User: The target is an actinomycete protein N-acetyltransferase of the RimJ/RimL family.

Target sequence: MPDLTAFDQPVGDLVPGWGPRQPTDPPADVAAMEAMVEATLSAPGMETMVLRPLGGTAAGLASFMRIDPGFGQVEVAGVLYARSLQRTRAATEAIHLLARHVFETLGYRRFEWKCDSLNEASRRAARRLGFTYEGRFRQHMVIKGRNRDTDWFSITDGEWPAVRAAHEQWLDPANFDEDGRQRSSLSEAVGGL

Starting minibinder: MSNVEIIPLSSSKHKADFIRSDDGILLVLSFSDSPEDRELADDIIKFARDADVNVRVLIYFRR

Co-folded model of the target and the binder:
Amino acid sequence: MPDLTAFDQPVGDLVPGWGPRQPTDPPADVAAMEAMVEATLSAPGMETMVLRPLGGTAAGLASFMRIDPGFGQVEVAGVLYARSLQRTRAATEAIHLLARHVFETLGYRRFEWKCDSLNEASRRAARRLGFTYEGRFRQHMVIKGRNRDTDWFSITDGEWPAVRAAHEQWLDPANFDEDGRQRSSLSEAVGGL
Amino acid sequence: MSNVEIIPLSSSKHKADFIRSDDGILLVLSFSDSPEDRELADDIIKFARDADVNVRVLIYFRR
């Protein structure tokens, strides 16, 4: 008998910036559950990774999407951090390691970050991490009757050595004092590129 | 030395998908029915409760 585990635990009020999209209703029975899972297993082109801080338990997720080995490009998406991981060196290092894998192991040419244009936090995160803004796809999607414009950001292989150096400079233990405060910001390191 | 470990779920043992909504996400996971995978699934459920967005988790343990 498949183990049907689902929990409905709202962790707060409605999160602004997601836009109105109705979730799929929970499956009505085991057969509907198995159909949803099989559709998920058959879906191509997504690789999900768990982020586990050193000395801790799993505290985040990120996924590679739109993986195209022919053009050497991939998107990072589905970035979800527990509050304990947010605003930590580990959170920044996670994206840095994904980018290193993309450029240095896979030899890809382009690493993408996309977000709803209304998601100011995601736009700030992309810029802080050294992604270059490329444009806004106006009226890109309709989600539950609401328009979504999508902002597109990228790092290219030609940019990666300088972006990597900025990440490494910021992550260096010497950039942090005894209280764990950064001496220089990552935005400053990236901005000097 | 890394402050974070990256654990891929893209093997034949694991699959994941995200369904976005206006009030959060639905995280659909398919794991093997092993103690190792059950421990990882439990960790994911716990941190989903500690996220800034509303996360609902649906986990299917395959035989």

Advisor: All structures and binding outcomes here are computed predictions, not experimental measurements.

User: The first step is L40W+R49P, in the binder's helix. Leu40 grazes the target's Val50 and Ala58, and Arg49 rests against target Phe7. What happens?

Advisor: Computed binding drops sharply, with no reliable placement for the binder. Proline may disrupt the helix, or tryptophan may crowd the interface. The starting design remains the running best.

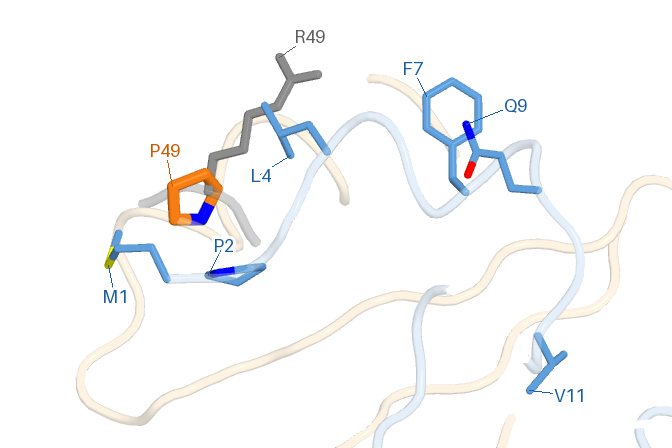
R49P near target Phe7 and Gln9, with the old side chain gray, the new one orange and target residues blue. Only one of the repeated predictions is pictured each time, with dashes for its possible hydrogen bonds; a bond that most other predictions lack is treated as absent in the text.

User: What about V4I+D50E+A51V? Val4, in the binder's first strand, touches target Leu51, Arg52, Ala90, Glu93 and Ala94. Asp50 forms a salt bridge with target Arg83, and Ala51 has no steady partner.

Advisor: This ranks better and becomes the running best. Ile4 additionally reaches target Leu85, and Val51 meets Leu80. Glu50 loses the salt bridge but touches target Ala82 and hydrogen-bonds to Arg83 backbone to backbone. Fuller hydrophobic packing probably helps, though no substitution is isolated.

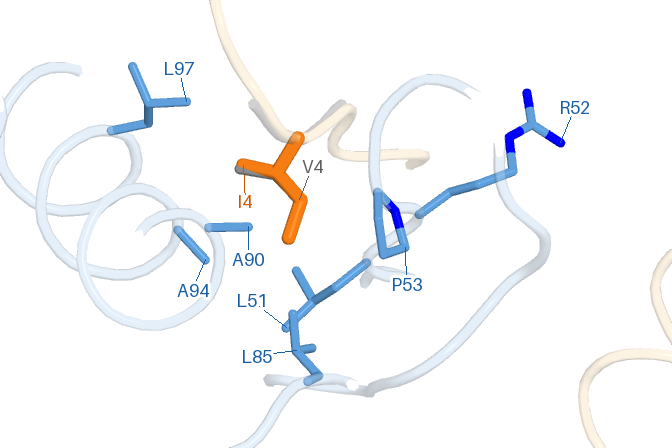
V4I among target Leu51, Leu85, Ala90 and Ala94.

User: And M1Y+I4E+R49V? Met1 brushes target Glu93, Ile4 occupies the pocket by Leu85, and Arg49 now has no lasting contact.

Advisor: The combination is predicted to be strongly deleterious, leaving no trustworthy pose. A plausible cause is Glu4, which would bury a negative charge near the target's own Glu93.

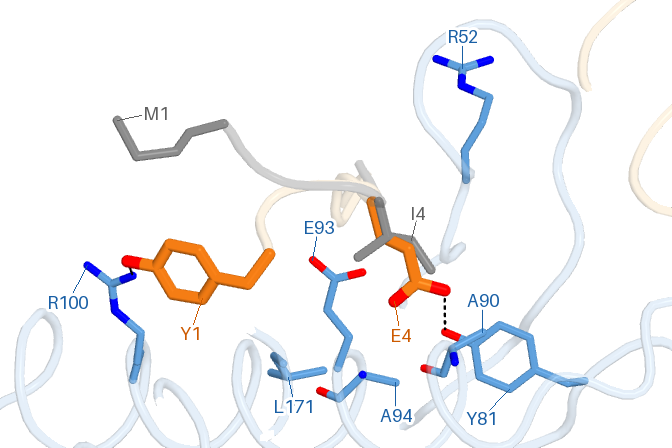
I4E and M1Y near target Ala90, Glu93 and Ala94.

User: How does I4M+F47Q fare? Ile4 sits in that pocket, and the binder's helical Phe47 lies across target Ala58, Ala59, Gly60, Leu61 and Ala82.

Advisor: It ranks far worse, and the binder finds no clear position. Glutamine would replace a flat, nonpolar ring with a polar group, while methionine is more flexible than isoleucine. Either could be responsible.

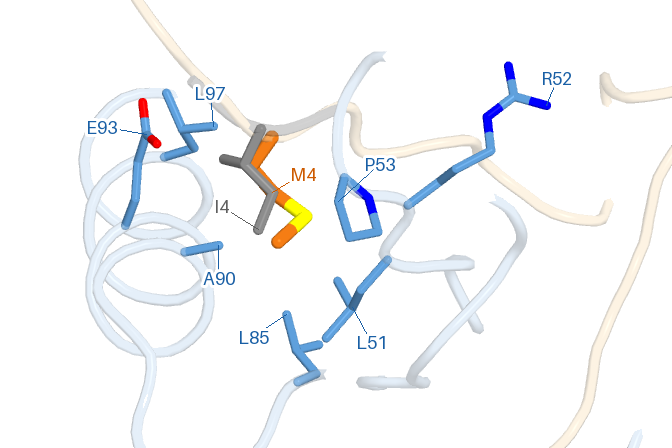
I4M beside target Leu51, Pro53 and Leu85.

User: What of I4F+L40A? Ile4 contacts the same pocket, and Leu40 still only skims target Val50 and Ala58.

Advisor: These are expected to hurt badly, and the pose is again uncertain. Phenylalanine may be too bulky for the pocket, or alanine may weaken the binder's own packing.

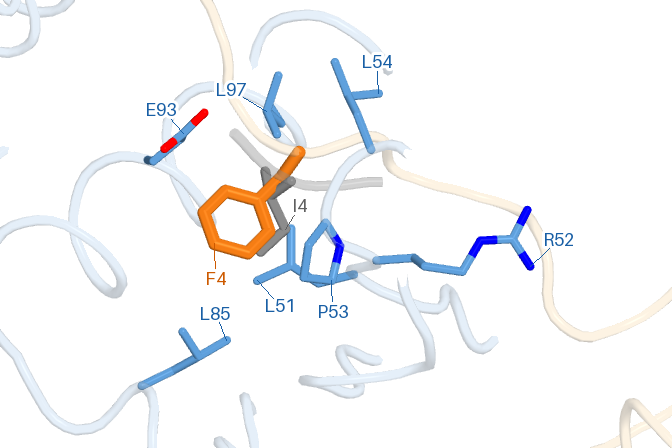
I4F near target Leu51, Leu85 and Leu97.

User: Next is A16E+I25F+F47Y. The binder's strand residues Ala16 and Ile25 touch target Thr48 and Leu80 respectively, and Phe47 covers the Gly60 patch.

Advisor: Computed binding falls steeply, without a dependable pose. Each substitution enlarges a side chain already against the target, so crowding is a reasonable guess.

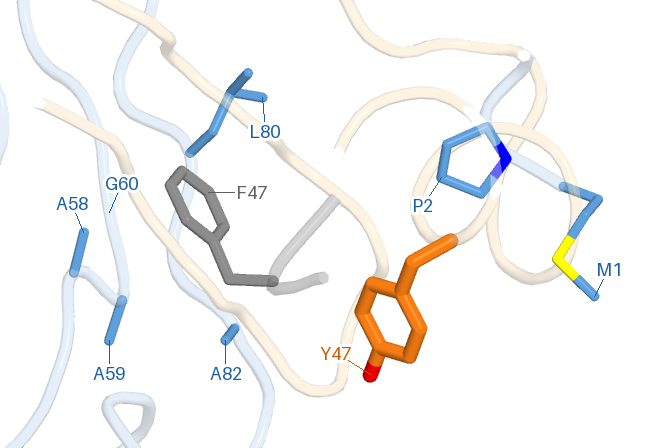
F47Y, overlaid on the earlier design's pose, by target Ala58, Gly60, Leu80 and Ala82.

User: And N3R alone? Asn3, just before the first strand, touches target Ala90 and hydrogen-bonds with Leu54 and Glu93.

Advisor: It is predicted to be neutral, so Asn3 stays. Arg3 loses the Ala90 contact and the side-chain bond to Glu93 but keeps the backbone bonds, suggesting that the main chain matters most here.

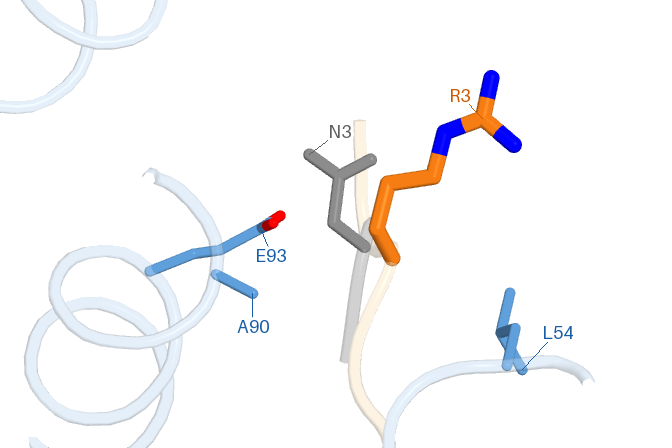
N3R beside target Leu54, Ala90 and Glu93.

User: What does R20P+D43E do? Arg20, in the binder's second strand, lies near the like-charged target Arg148. Asp43, in the helix, touches target Thr57.

Advisor: The pair is predicted to stabilize the complex and is carried forward. The binder shifts, and Pro20 settles against target Arg21. Glu43 keeps Thr57, forms a salt bridge with target Arg52 and hydrogen-bonds to Ala58's backbone. Both relieved repulsion and glutamate's longer reach could contribute.

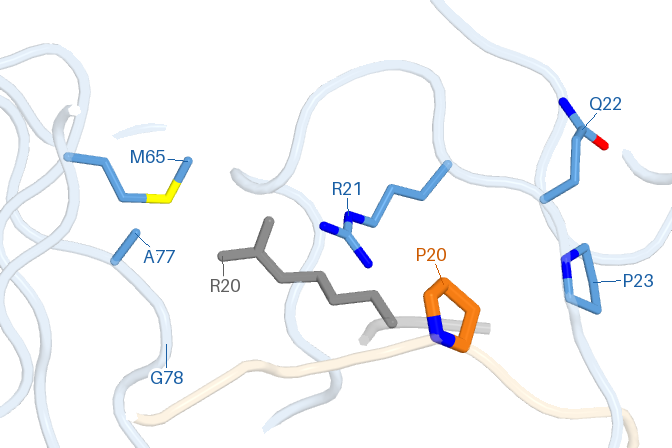
R20P near target Arg21, Gln22 and Pro23.

User: How about S10N+S21T, both in binder loops? Ser10 has no steady partner at this point, while Ser21's backbone bonds to target Lys144.

Advisor: Computed binding goes up, giving a new running best. Asn10 hydrogen-bonds to target Glu47, while Thr21 makes no lasting contact. The binder's Asp17 also gains contact with target Pro44 and bonds to the backbone of Gly45 and Met46. These polar links may outweigh some packing lost elsewhere.

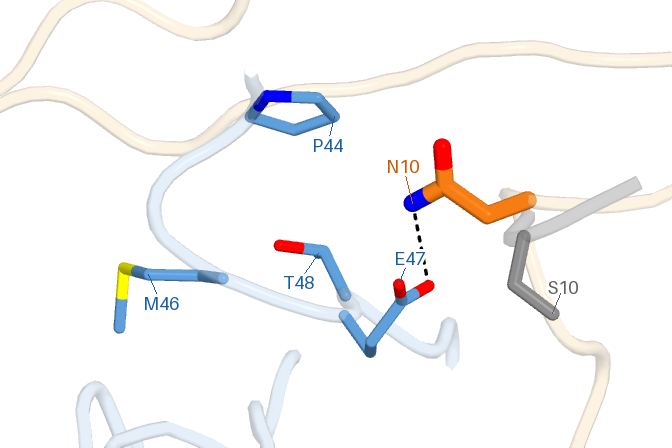
S10N next to target Glu47 and Thr48.

User: What happens with I19F+V53Q+Y60V? The binder's Ile19 touches target Gln22 and Thr40, Val53 touches Leu80, and Tyr60, in the last strand, touches Glu34 and Val37.

Advisor: This ranks much worse. The pose moves: Phe19 trades target Gln22 for Trp18, Gln53 leaves Leu80, and Val60 retains only Val37. The binder's Asp17 loses its new links too. Lost packing and hydrogen bonds probably share the blame.

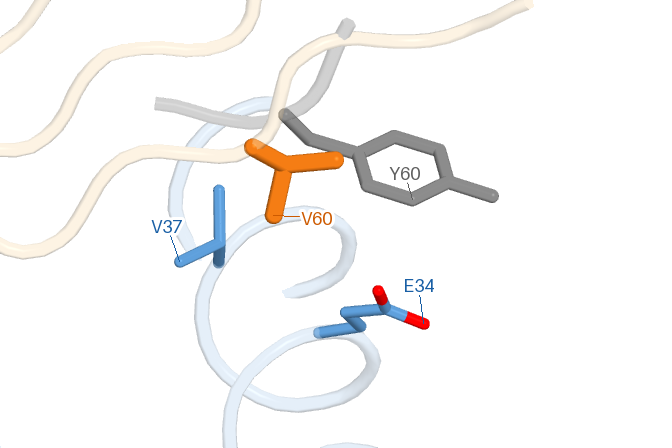
Y60V with target Glu34 and Val37.

User: And F18L? Phe18, in the binder's second strand, contacts target Met46, Leu61 and Gly78.

Advisor: It is expected to help and joins the running best. Leu18 keeps Met46 and meets target Trp18 in place of Leu61 and Gly78. The binder's Ile25 gains target Leu14, although Tyr60 loses Val37. The smaller side chain may let this region seat more comfortably.

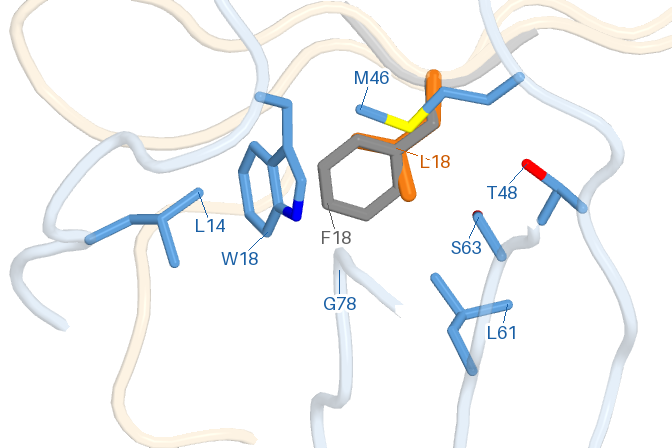
F18L among target Trp18, Met46, Leu61 and Gly78.

User: What about K15R+L58R, both in binder strands? Lys15 leans on target Leu41, and Leu58 on Met33 and Val37.

Advisor: They are predicted to destabilize the complex. Arg15 keeps Leu41, but Arg58 holds only Met33. The binder also loses Asn10's bond to target Glu47 and Asp17's to Gly45. Arginine at 58 probably suits that hydrophobic helix face poorly.

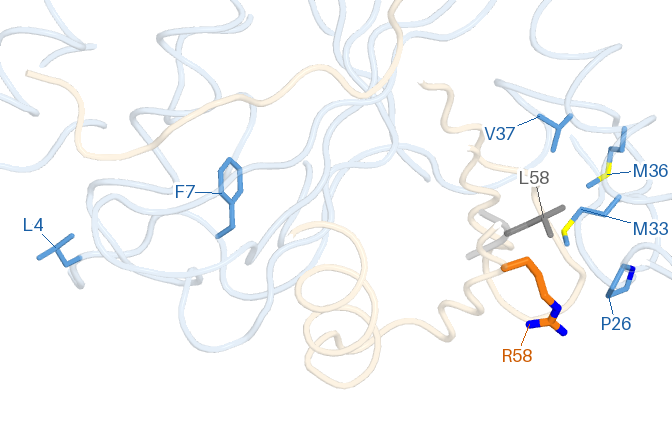
L58R by target Met33, Met36 and Val37.

User: Then P8D+D17I? Pro8, in the first strand, brushes target Thr48 and Met49. Asp17 touches Thr40 and Pro44 and bonds to the Gly45 and Met46 backbone.

Advisor: Computed binding goes down. Ile17 packs against target Val37, Thr40 and Leu41, but its side chain cannot hydrogen-bond. Asp8 sits near the negative target Glu47, and Asn10's bond to that residue disappears. Repulsion and lost bonds may both count.

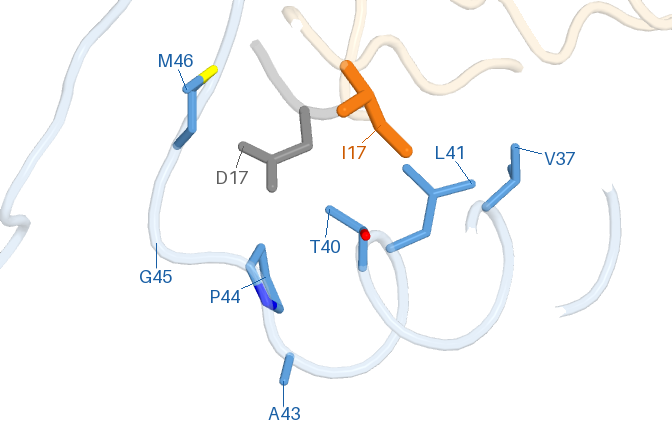
D17I near target Thr40, Leu41, Pro44, Gly45 and Met46.

User: How does S30N+E50A do? Ser30, in the third strand, just reaches target Leu41, and Glu50 now only grazes Ala82 and Arg83.

Advisor: It ranks about the same and is not kept. Asn30 rests on Leu41, while Ala50 has no steady partner. Both positions seem peripheral.

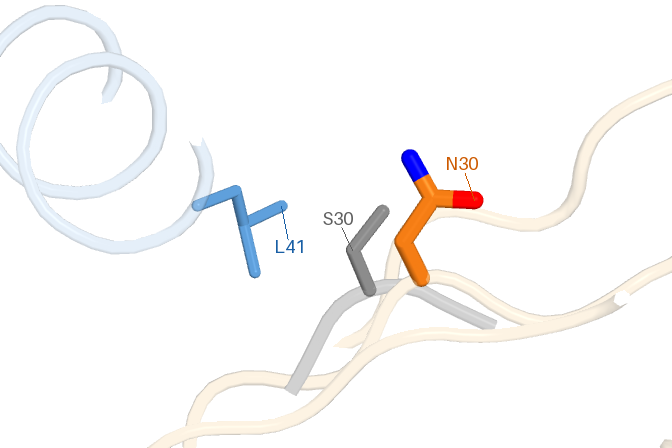
S30N beside target Leu41.

User: And D22E+S30N+F47Y? The binder's loop residue Asp22 hydrogen-bonds with target Gln22 and Lys144, Ser30 grazes Leu41, and Phe47 spans Ala58 through Leu61, plus Leu80 and Ala82.

Advisor: The set is predicted to be highly deleterious. The binder shifts, and none of the new residues holds a steady contact. Since S30N appeared tolerated earlier, suspicion falls on Glu22 or Tyr47, whose hydroxyl may not fit the patch.

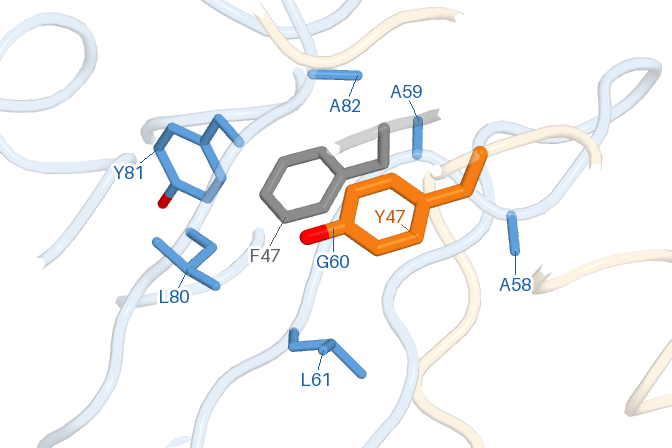
F47Y with target Ala58, Gly60, Leu61, Leu80 and Ala82.

User: What about I59V? Ile59, in the last strand, has no regular target contact.

Advisor: Computed binding is essentially unchanged, so Ile59 stays. Val59 makes no steady contact either, which probably explains it, though the neighbouring Tyr60 regains target Val37.

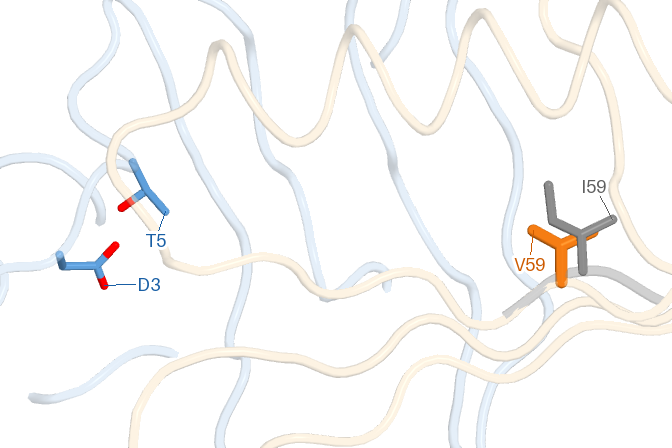
I59V with target Asp3 and Thr5.

User: Which design is best overall?

Advisor: The one carrying V4I+S10N+F18L+R20P+S21T+D43E+D50E+A51V. It ranks far better than the start, with a confidently predicted interface.

Final sequence: MSNIEIIPLNSSKHKADLIPTDDGILLVLSFSDSPEDRELADEIIKFAREVDVNVRVLIYFRR

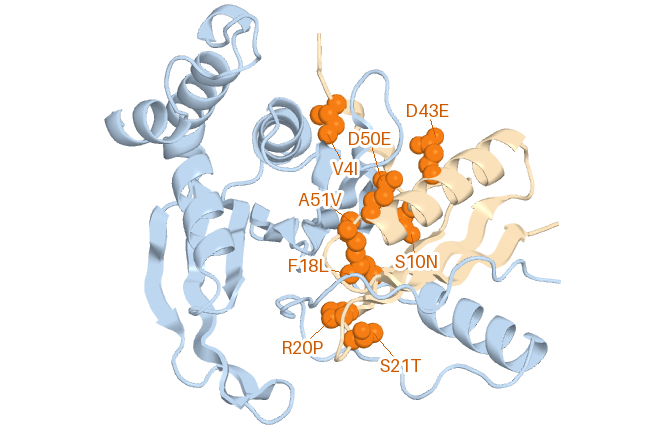
The whole final complex, with the target pale blue, the binder pale orange and side chains differing from the start as orange spheres.

User: What does this target want from a binder?

Advisor: The predictions favor a first strand paired with the target's backbone at Thr48, Val50 and Arg52, with binder Ile4 in the Leu51 and Leu85 pocket and Ile6 against Leu97 and Leu98. They also favor Phe47 over the target's Gly60 patch, leucine over phenylalanine at binder position 18, and nonpolar side chains at 51, 53 and 58.

Around this packing, the best design places polar partners: Asn10 for target Glu47, Asp17 for the Gly45 and Met46 backbone, and Glu43 for Arg52. Binder positions 3, 30, 50 and 59 appear more forgiving.

The predictions caution against charged, long or aromatic residues at binder position 4, polar groups at 47, proline within the helix, and like charges near target Glu47 or Arg148. Those warnings all come from combined substitutions, so each remains an inference.